The target is a tRNA intron endonuclease catalytic domain-containing protein from Pyrodictiaceae.

Target sequence: MHRGEKKIAIVVEEGVELLQRYLPKRATPSEVEPVEALYLLYTEAARLYDEQGRMLNFEQLMRMLTILNPYAWVEFEVYLDLRRRGRIPVPGPRSHTFLLRRSKRDTKYTHYILVLEENRPVSLSLINSFVEEALKNNWEPILAIVDRYGDITYYSVTLFHPQPARTMQHAGENTSRTTQGI

Starting binder: MKIKALEFTPVDPDAKIQLVIDYDPETNTLFINLIESPDNINKYPLILEDGKPIESSEELTKEEVEELLKQ

Predicted starting complex, target first:
Amino acid sequence: MHRGEKKIAIVVEEGVELLQRYLPKRATPSEVEPVEALYLLYTEAARLYDEQGRMLNFEQLMRMLTILNPYAWVEFEVYLDLRRRGRIPVPGPRSHTFLLRRSKRDTKYTHYILVLEENRPVSLSLINSFVEEALKNNWEPILAIVDRYGDITYYSVTLFHPQPARTMQHAGENTSRTTQGI
Amino acid sequence: MKIKALEFTPVDPDAKIQLVIDYDPETNTLFINLIESPDNINKYPLILEDGKPIESSEELTKEEVEELLKQ
Repeated sequence: MHRGEKKIAIVVEEGVELLQRYLPKRATPSEVEPVEALYLLYTEAARLYDEQGRMLNFEQLMRMLTILNPYAWVEFEVYLDLRRRGRIPVPGPRSHTFLLRRSKRDTKYTHYILVLEENRPVSLSLINSFVEEALKNNWEPILAIVDRYGDITYYSVTLFHPQPARTMQHAGENTSRTTQGI
Repeated sequence: MKIKALEFTPVDPDAKIQLVIDYDPETNTLFINLIESPDNINKYPLILEDGKPIESSEELTKEEVEELLKQ
């Protein structure tokens, strides 16, 4: 659910024990995030009900969530792709972001992912503040770019500043950087 | 005046995708597009002078970016 905005209450009446197997441990075991609820319905791992006791299906939930968050579909595409890669993303501190740990056993987050759509305008200020926030927390900033076919390409973002005169004369190489752990 | 650069590097080093960034100064927004690329490194710096993009070549090496950022 998108906290602090319009909310949809979802009641998990079956599979609460299964939630503990698939989702991060939490203070309220029956409470799930929107992308988690979509994932549980997509994989048929749990049954979800609205406040009126009606069973939700994936398409209905996606429509409801898209009213509140136009990015709901692309966020789910990224969430699903990360789950298929063996990662368990959690919502980040900003809209349309995720945090990852290096592995399930780690207690610290290492990667900060901003979800973007191809050819959809994004504020330069948003990109800058996303990168600055990542660096302040020692998270690697990543852009997850979803194209019109639903394919996702991940880009690591590196910040360069003017350097002291003595250090980078020979550091350059014509290479890309590979981020471990996505 | 401050100069910095954001460099975008594909996480998959074997990706056959080129990143294309267009900037709209009227709205201070970016449009990011992906196109298929048969070869080579998709390394795309976005060079900022006082927070605004400046004109740059479409493909720059790390060395070229560092040279451009020198005064």

Every structure here is predicted, and every binding outcome is computed from the modelled interface rather than measured.

The first mutant makes I32F/L48I in the starting binder, the initial template. Binder Ile32 shares a backbone hydrogen bond with target Asn119, and Leu48 rests on target Leu124. With both substitutions in place, the binder is predicted to match the template, which is kept. Phe32 reaches the target's hydrophobic Leu116, Val122, Ile127, Leu143 and Ile145, while Ile48 still meets Leu124. The contacts do not explain why the extra packing brings no gain.

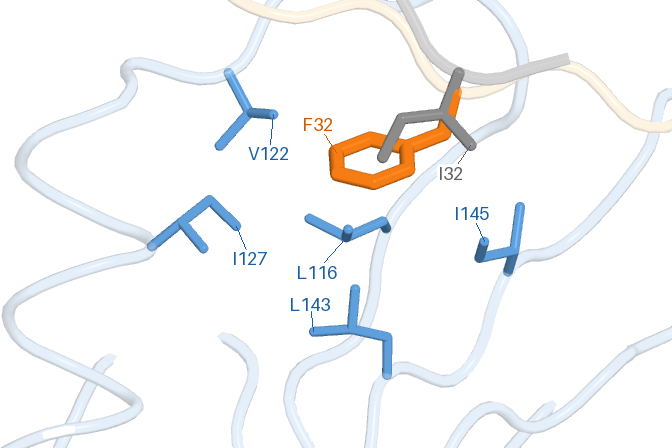
I32F, with the old side chain in gray, the new in orange, and target Leu116, Val122, Ile127, Leu143 and Ile145 in blue. Dashes in these pictures mark polar contacts in a single prediction; a bond that most other predictions lack is treated as absent in the text.

Binder Ile3 grazes target His161 and Pro162, and Gln18 grazes target Tyr155. Adding I3L/Q18E should leave predicted binding about the same, so the template stays. Both new residues remain marginal to the interface, which probably explains the tolerance.

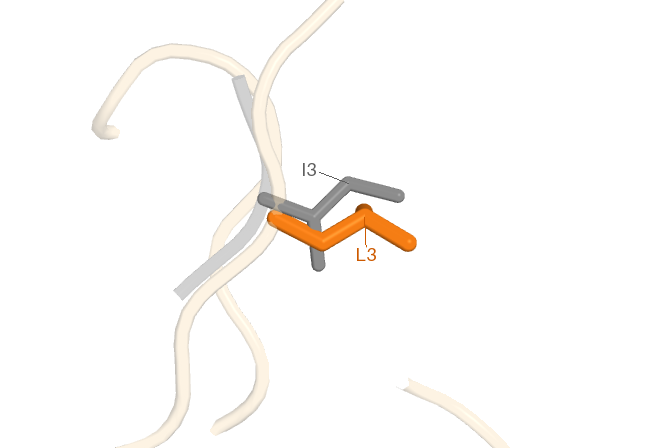
I3L, with no target residue near enough to draw.

L30F/F31Y alters the binder's third strand, where Leu30 pairs with the backbone of target Val122 and touches Leu124, and Phe31 lies against target Pro121. The mutant is predicted to engage the target far worse than the template and is dropped. It cannot be placed reliably, so its contacts are unknown. A ring at position 30 may crowd the strand pairing, but the substitutions cannot be separated.

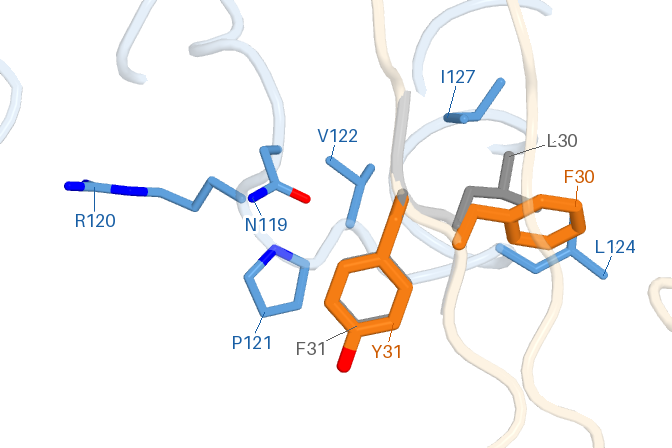
L30F/F31Y with target Asn119, Arg120, Pro121, Val122, Leu124 and Ile127.

I32Q/E66K replaces binder Ile32, the backbone partner of target Asn119, and Glu66, a helix residue with no lasting target contact. The prediction is a setback, and neither is kept. Gln32 hydrogen-bonds to the backbone of target Glu117 and Arg120, but binder Asn33 loses its hold on Glu118 and Asn119. An amide may suit the nearby hydrophobic patch poorly, though the charge reversal could also contribute.

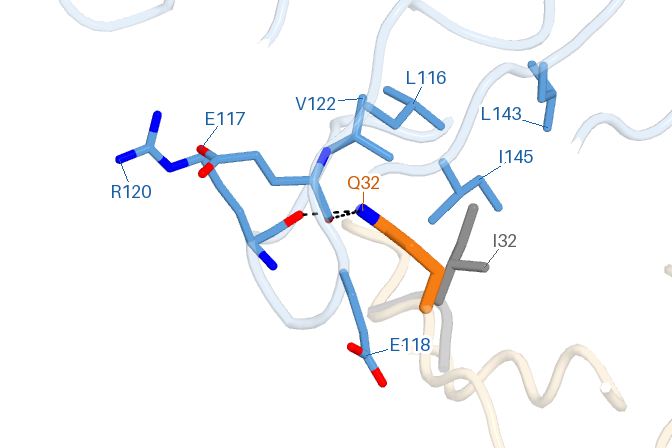
I32Q with target Leu116, Glu117, Glu118, Arg120, Val122, Leu143 and Ile145.

F31K removes the binder ring that lies against target Pro121. Predicted binding is essentially unchanged, and the template stays. Lys31 touches target Asn119 and Pro121, so its long aliphatic stem plausibly stands in for the ring.

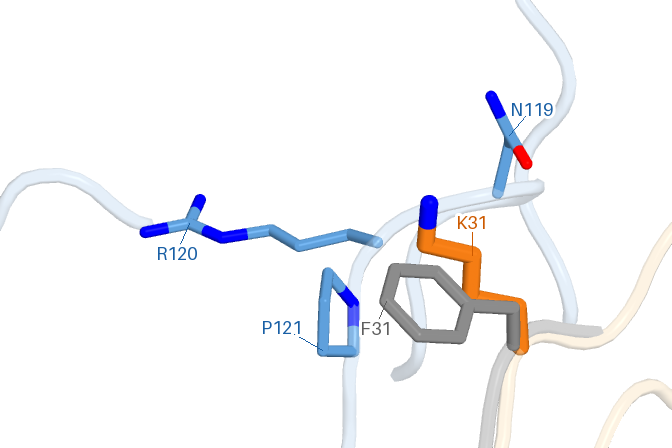
F31K with target Asn119, Arg120 and Pro121.

Binder Phe8 sits on target Leu143, Tyr155 and Val157, while binder Leu34 contacts Ile145 and Tyr155 and bonds through its backbone to Glu118. With F8M/L34H in place, the binder is predicted to underperform the template and is set aside. His34 adds a hydrogen bond to target Glu118 but gives up the leucine's packing, and Met8 misses target Val157. Lost hydrophobic contact at either site could be responsible.

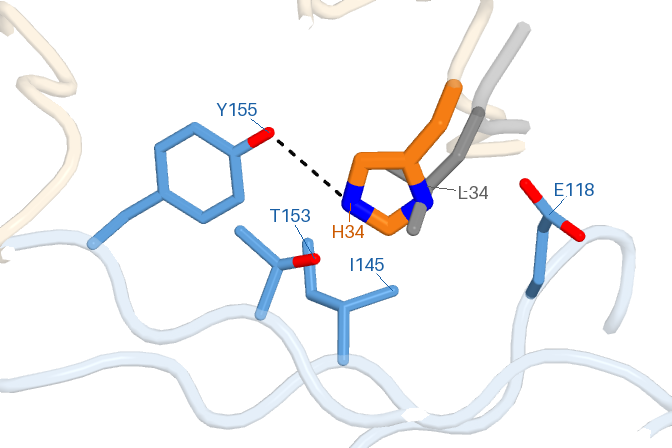
L34H with target Glu118, Ile145, Thr153 and Tyr155.

Pro45, in the binder's fourth strand, makes no consistent target contact. Adding P45V is expected to tighten binding, and this mutant becomes the template. Val45 makes no consistent contact either, but the backbone of binder Ile17 gains a hydrogen bond to target Tyr155. Valine favors strands and restores the backbone NH that proline lacks, so it may help by steadying the sheet.

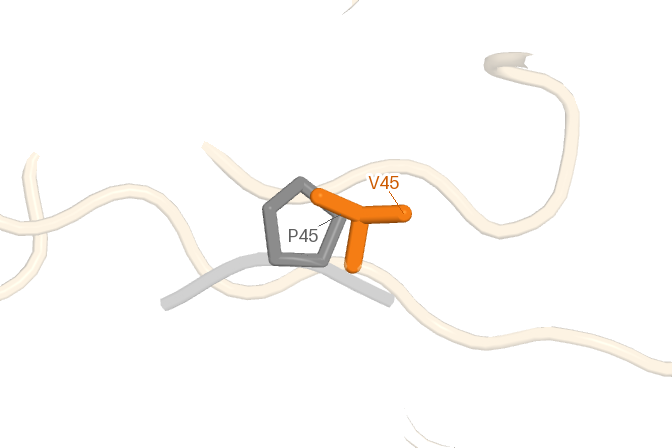
P45V, with no target residue near enough to draw.

I17V/G51Y changes binder Ile17, whose backbone bonds to target Tyr155, and Gly51, a loop residue brushing target Leu124 and Asn128. Modelled engagement is worse than with the template, which is retained. Val17 touches target Thr153 but loses the hydrogen bond, and Tyr51 finds no stable partner. Either the shorter side chain or the loss of a flexible glycine might be the cause.

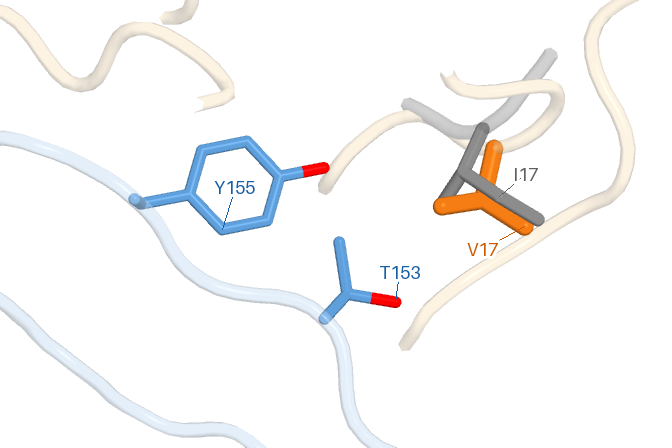
I17V with target Thr153 and Tyr155.

F31K/L48G replaces the binder side chains resting on target Pro121 and Leu124, respectively. The computed result is an improvement, and both substitutions enter the template. Lys31 meets target Asn119 and Pro121, while Gly48 lets go of the target. Binder Ile32, Leu34 and Asn40 gain contacts with target Ile145, Thr153 and Tyr155, respectively, although binder Lys4 loses its salt bridge and Leu6 loosens. Since F31K alone is neutral on the earlier template, trimming Leu48 may be what lets the binder settle differently.

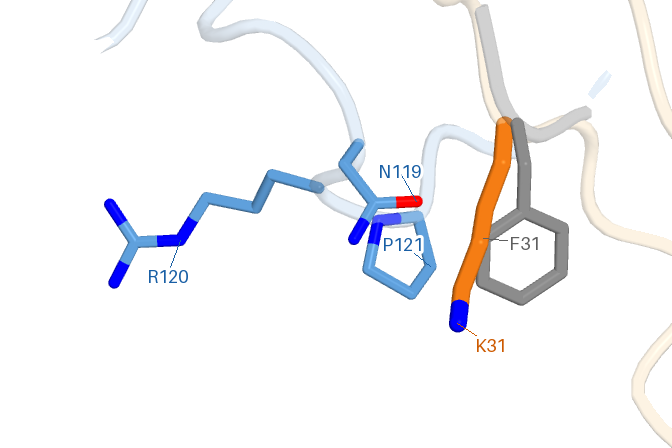
F31K with target Asn119, Arg120 and Pro121.

In the binder's second strand, Gln18 skims target Tyr155 and Leu19 leans on it. With Q18M/L19F in place, the binder is predicted to fall far short of the template and is discarded. Met18 stays peripheral, while Phe19 contacts Tyr155 and bonds to it through the backbone. Binder Asn40 loses its packing there, and Asn33 its hydrogen bond to target Asn119, suggesting that the bulkier ring disturbs the fit.

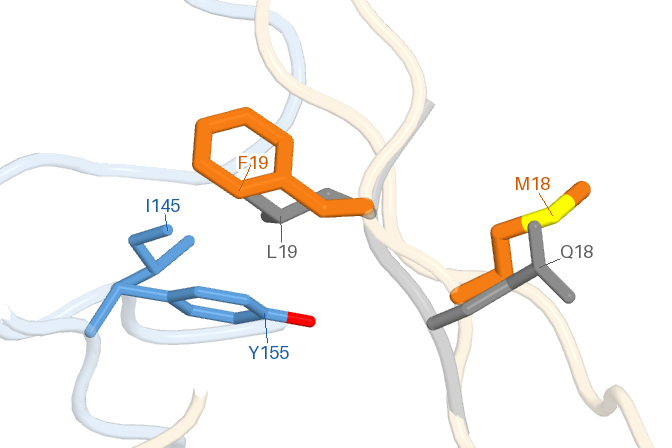
Q18M/L19F with target Ile145 and Tyr155.

Binder Ile17 now lies against target Thr153. Adding I17H is expected to weaken binding, so isoleucine stays. His17 only brushes target Tyr155, binder Ile32 and Leu34 leave target Ile145, and Asn40 loses its hydrogen bond to Tyr155, despite gains elsewhere. The shape and hydrophobicity of isoleucine probably help seat this region.

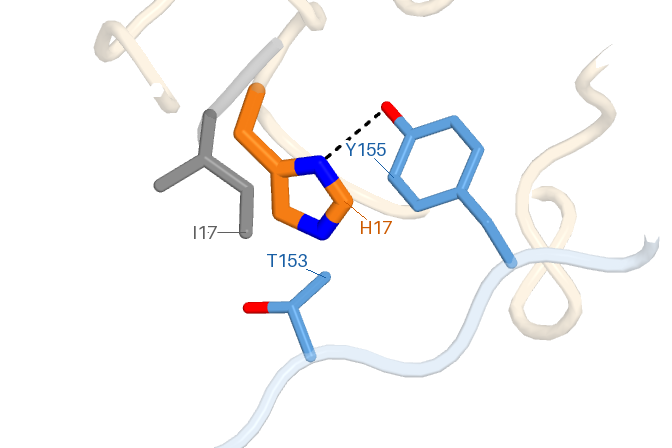
I17H with target Thr153 and Tyr155.

L6N/L34V alters binder Leu6, loosely touching target residues including Asn128 and Val157, and Leu34, which sits on target Ile145 and Thr153. The mutant is predicted to engage the target less well than the template and is not kept. Asn6 hydrogen-bonds to target Asn128 and touches Val157, and Val34 keeps the leucine's partners. Binder Ile32 and Asn40, however, lose target Ile145 and Tyr155, which may outweigh the new bond.

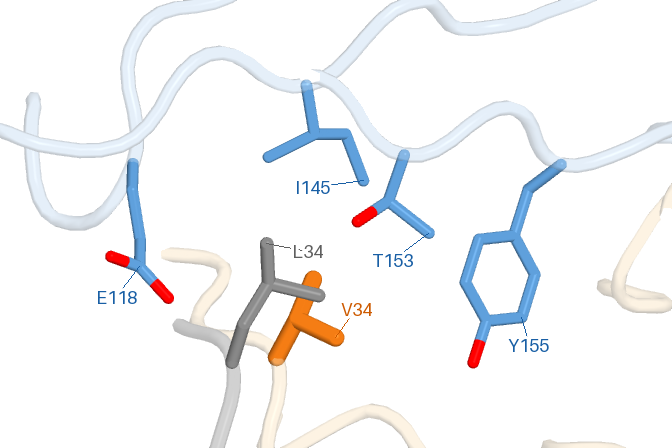
L34V with target Glu118, Ile145, Thr153 and Tyr155.

Binder Glu7 pairs with the backbone of target Thr158 and touches Phe160, while binder Asn40 packs against and hydrogen-bonds to Tyr155. For E7L/N40E the prediction is a large setback, and the template stands. Leu7 preserves the old contacts, but Glu40 disengages, and binder Lys62 and Val65 come off target Phe160. Losing the asparagine is the likelier cause, though it is not tested alone.

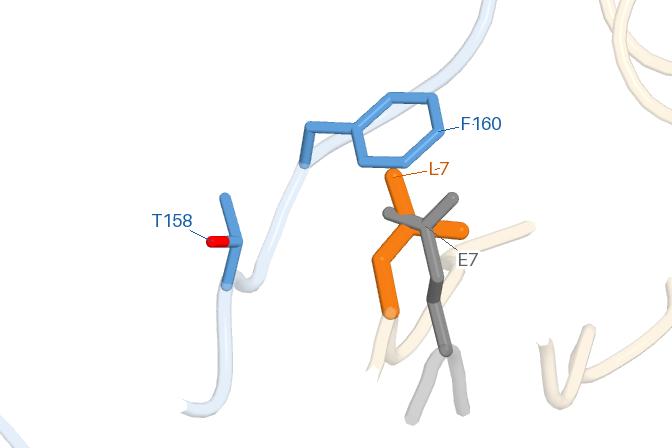
E7L with target Thr158 and Phe160.

F8W enlarges the binder ring seated on target Leu143 and Val157. Predicted binding declines, so phenylalanine is retained. Trp8 keeps both partners and adds target Ile127. The contacts do not explain the decline, though the indole may be too large to fit comfortably.

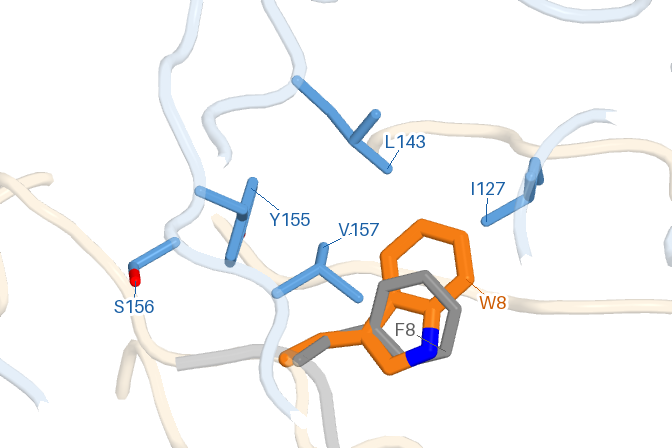
F8W with target Ile127, Leu143, Tyr155, Ser156 and Val157.

In the binder's loops, Pro53 rests on target Leu124, and Glu59 has no regular target partner. With P53G/E59H in place, the binder is predicted to outperform the template and replaces it. Gly53 only skims Leu124, and His59 stays off the interface. Binder Lys4 regains its salt bridge to target Glu132, Leu6 its contact with Val131, and Asn28 its backbone pairing with Leu124. A more flexible loop may allow this, but either substitution could be responsible.

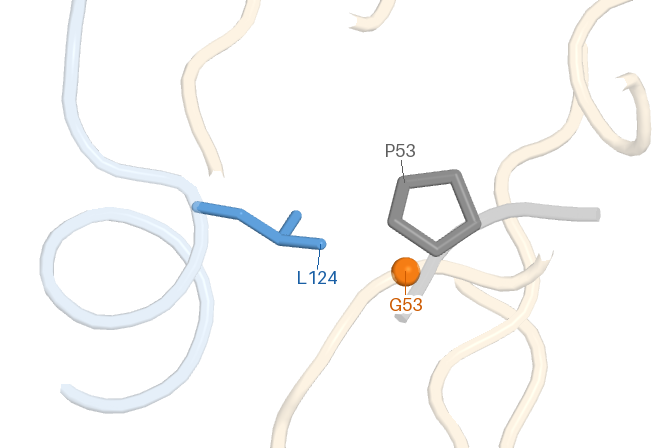
P53G with target Leu124.

Binder Thr9 pairs with the backbone of target Ser156. Adding T9W should make little difference to predicted binding, and the template is kept. Trp9 holds the pairing and lies across target Ser156, Ser176, Arg177 and Thr178. Binder Ile32 loses target Ile145 and Asn40 its bond to Tyr155, perhaps cancelling any benefit.

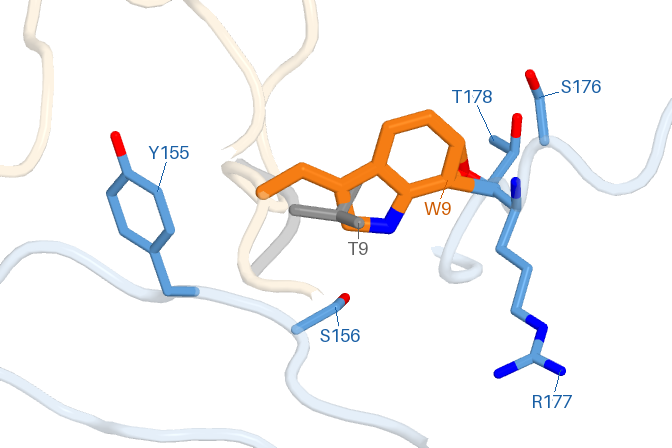
T9W with target Tyr155, Ser156, Ser176, Arg177 and Thr178.

The best design carries F31K/P45V/L48G/P53G/E59H. Its interface is modelled with confidence, and it is predicted to bind far better than the starting binder.

Final binder: MKIKALEFTPVDPDAKIQLVIDYDPETNTLKINLIESPDNINKYVLIGEDGKGIESSEHLTKEEVEELLKQ

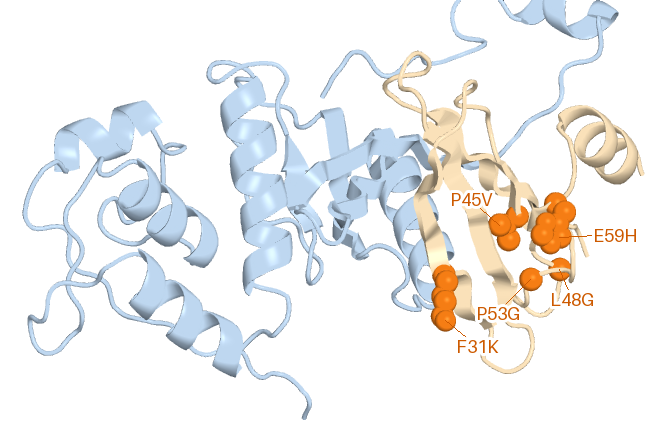
The final complex, with the target pale blue, the binder pale orange and the side chains that differ from the start as orange spheres.

The predictions favor a binder that pairs backbones with two stretches of the target. Binder Ala5, Glu7, Thr9 and Val11 run along target Phe160 to Tyr154, and binder Asn28, Leu30 and Ile32 along target Leu124 to Asn119. Hydrophobic side chains of fitting size fill in around these pairings: binder Phe8 on target Leu143 and Val157, Ile17 on Thr153, Leu19 on Tyr155, Leu30 on Leu124, and Ile32 and Leu34 on Ile145. Binder Asn33 and Asn40 supply hydrogen bonds to target Asn119 and Tyr155, Lys4 offers a positive charge to target Glu132, and the binder's helix covers target Phe160 and Pro162.

The models also favor a strand-forming valine at binder position 45 and, on the evidence of paired substitutions, glycine at 48 and 53. They tolerate lysine at 31 and tryptophan at 9, but disfavor tryptophan at 8 and histidine at 17. Double mutants further argue against rings at 19 and 30, polar residues at 32 and 34, and glutamate at 40. An added contact is no guarantee of better predicted binding, especially when existing contacts are lost to make it.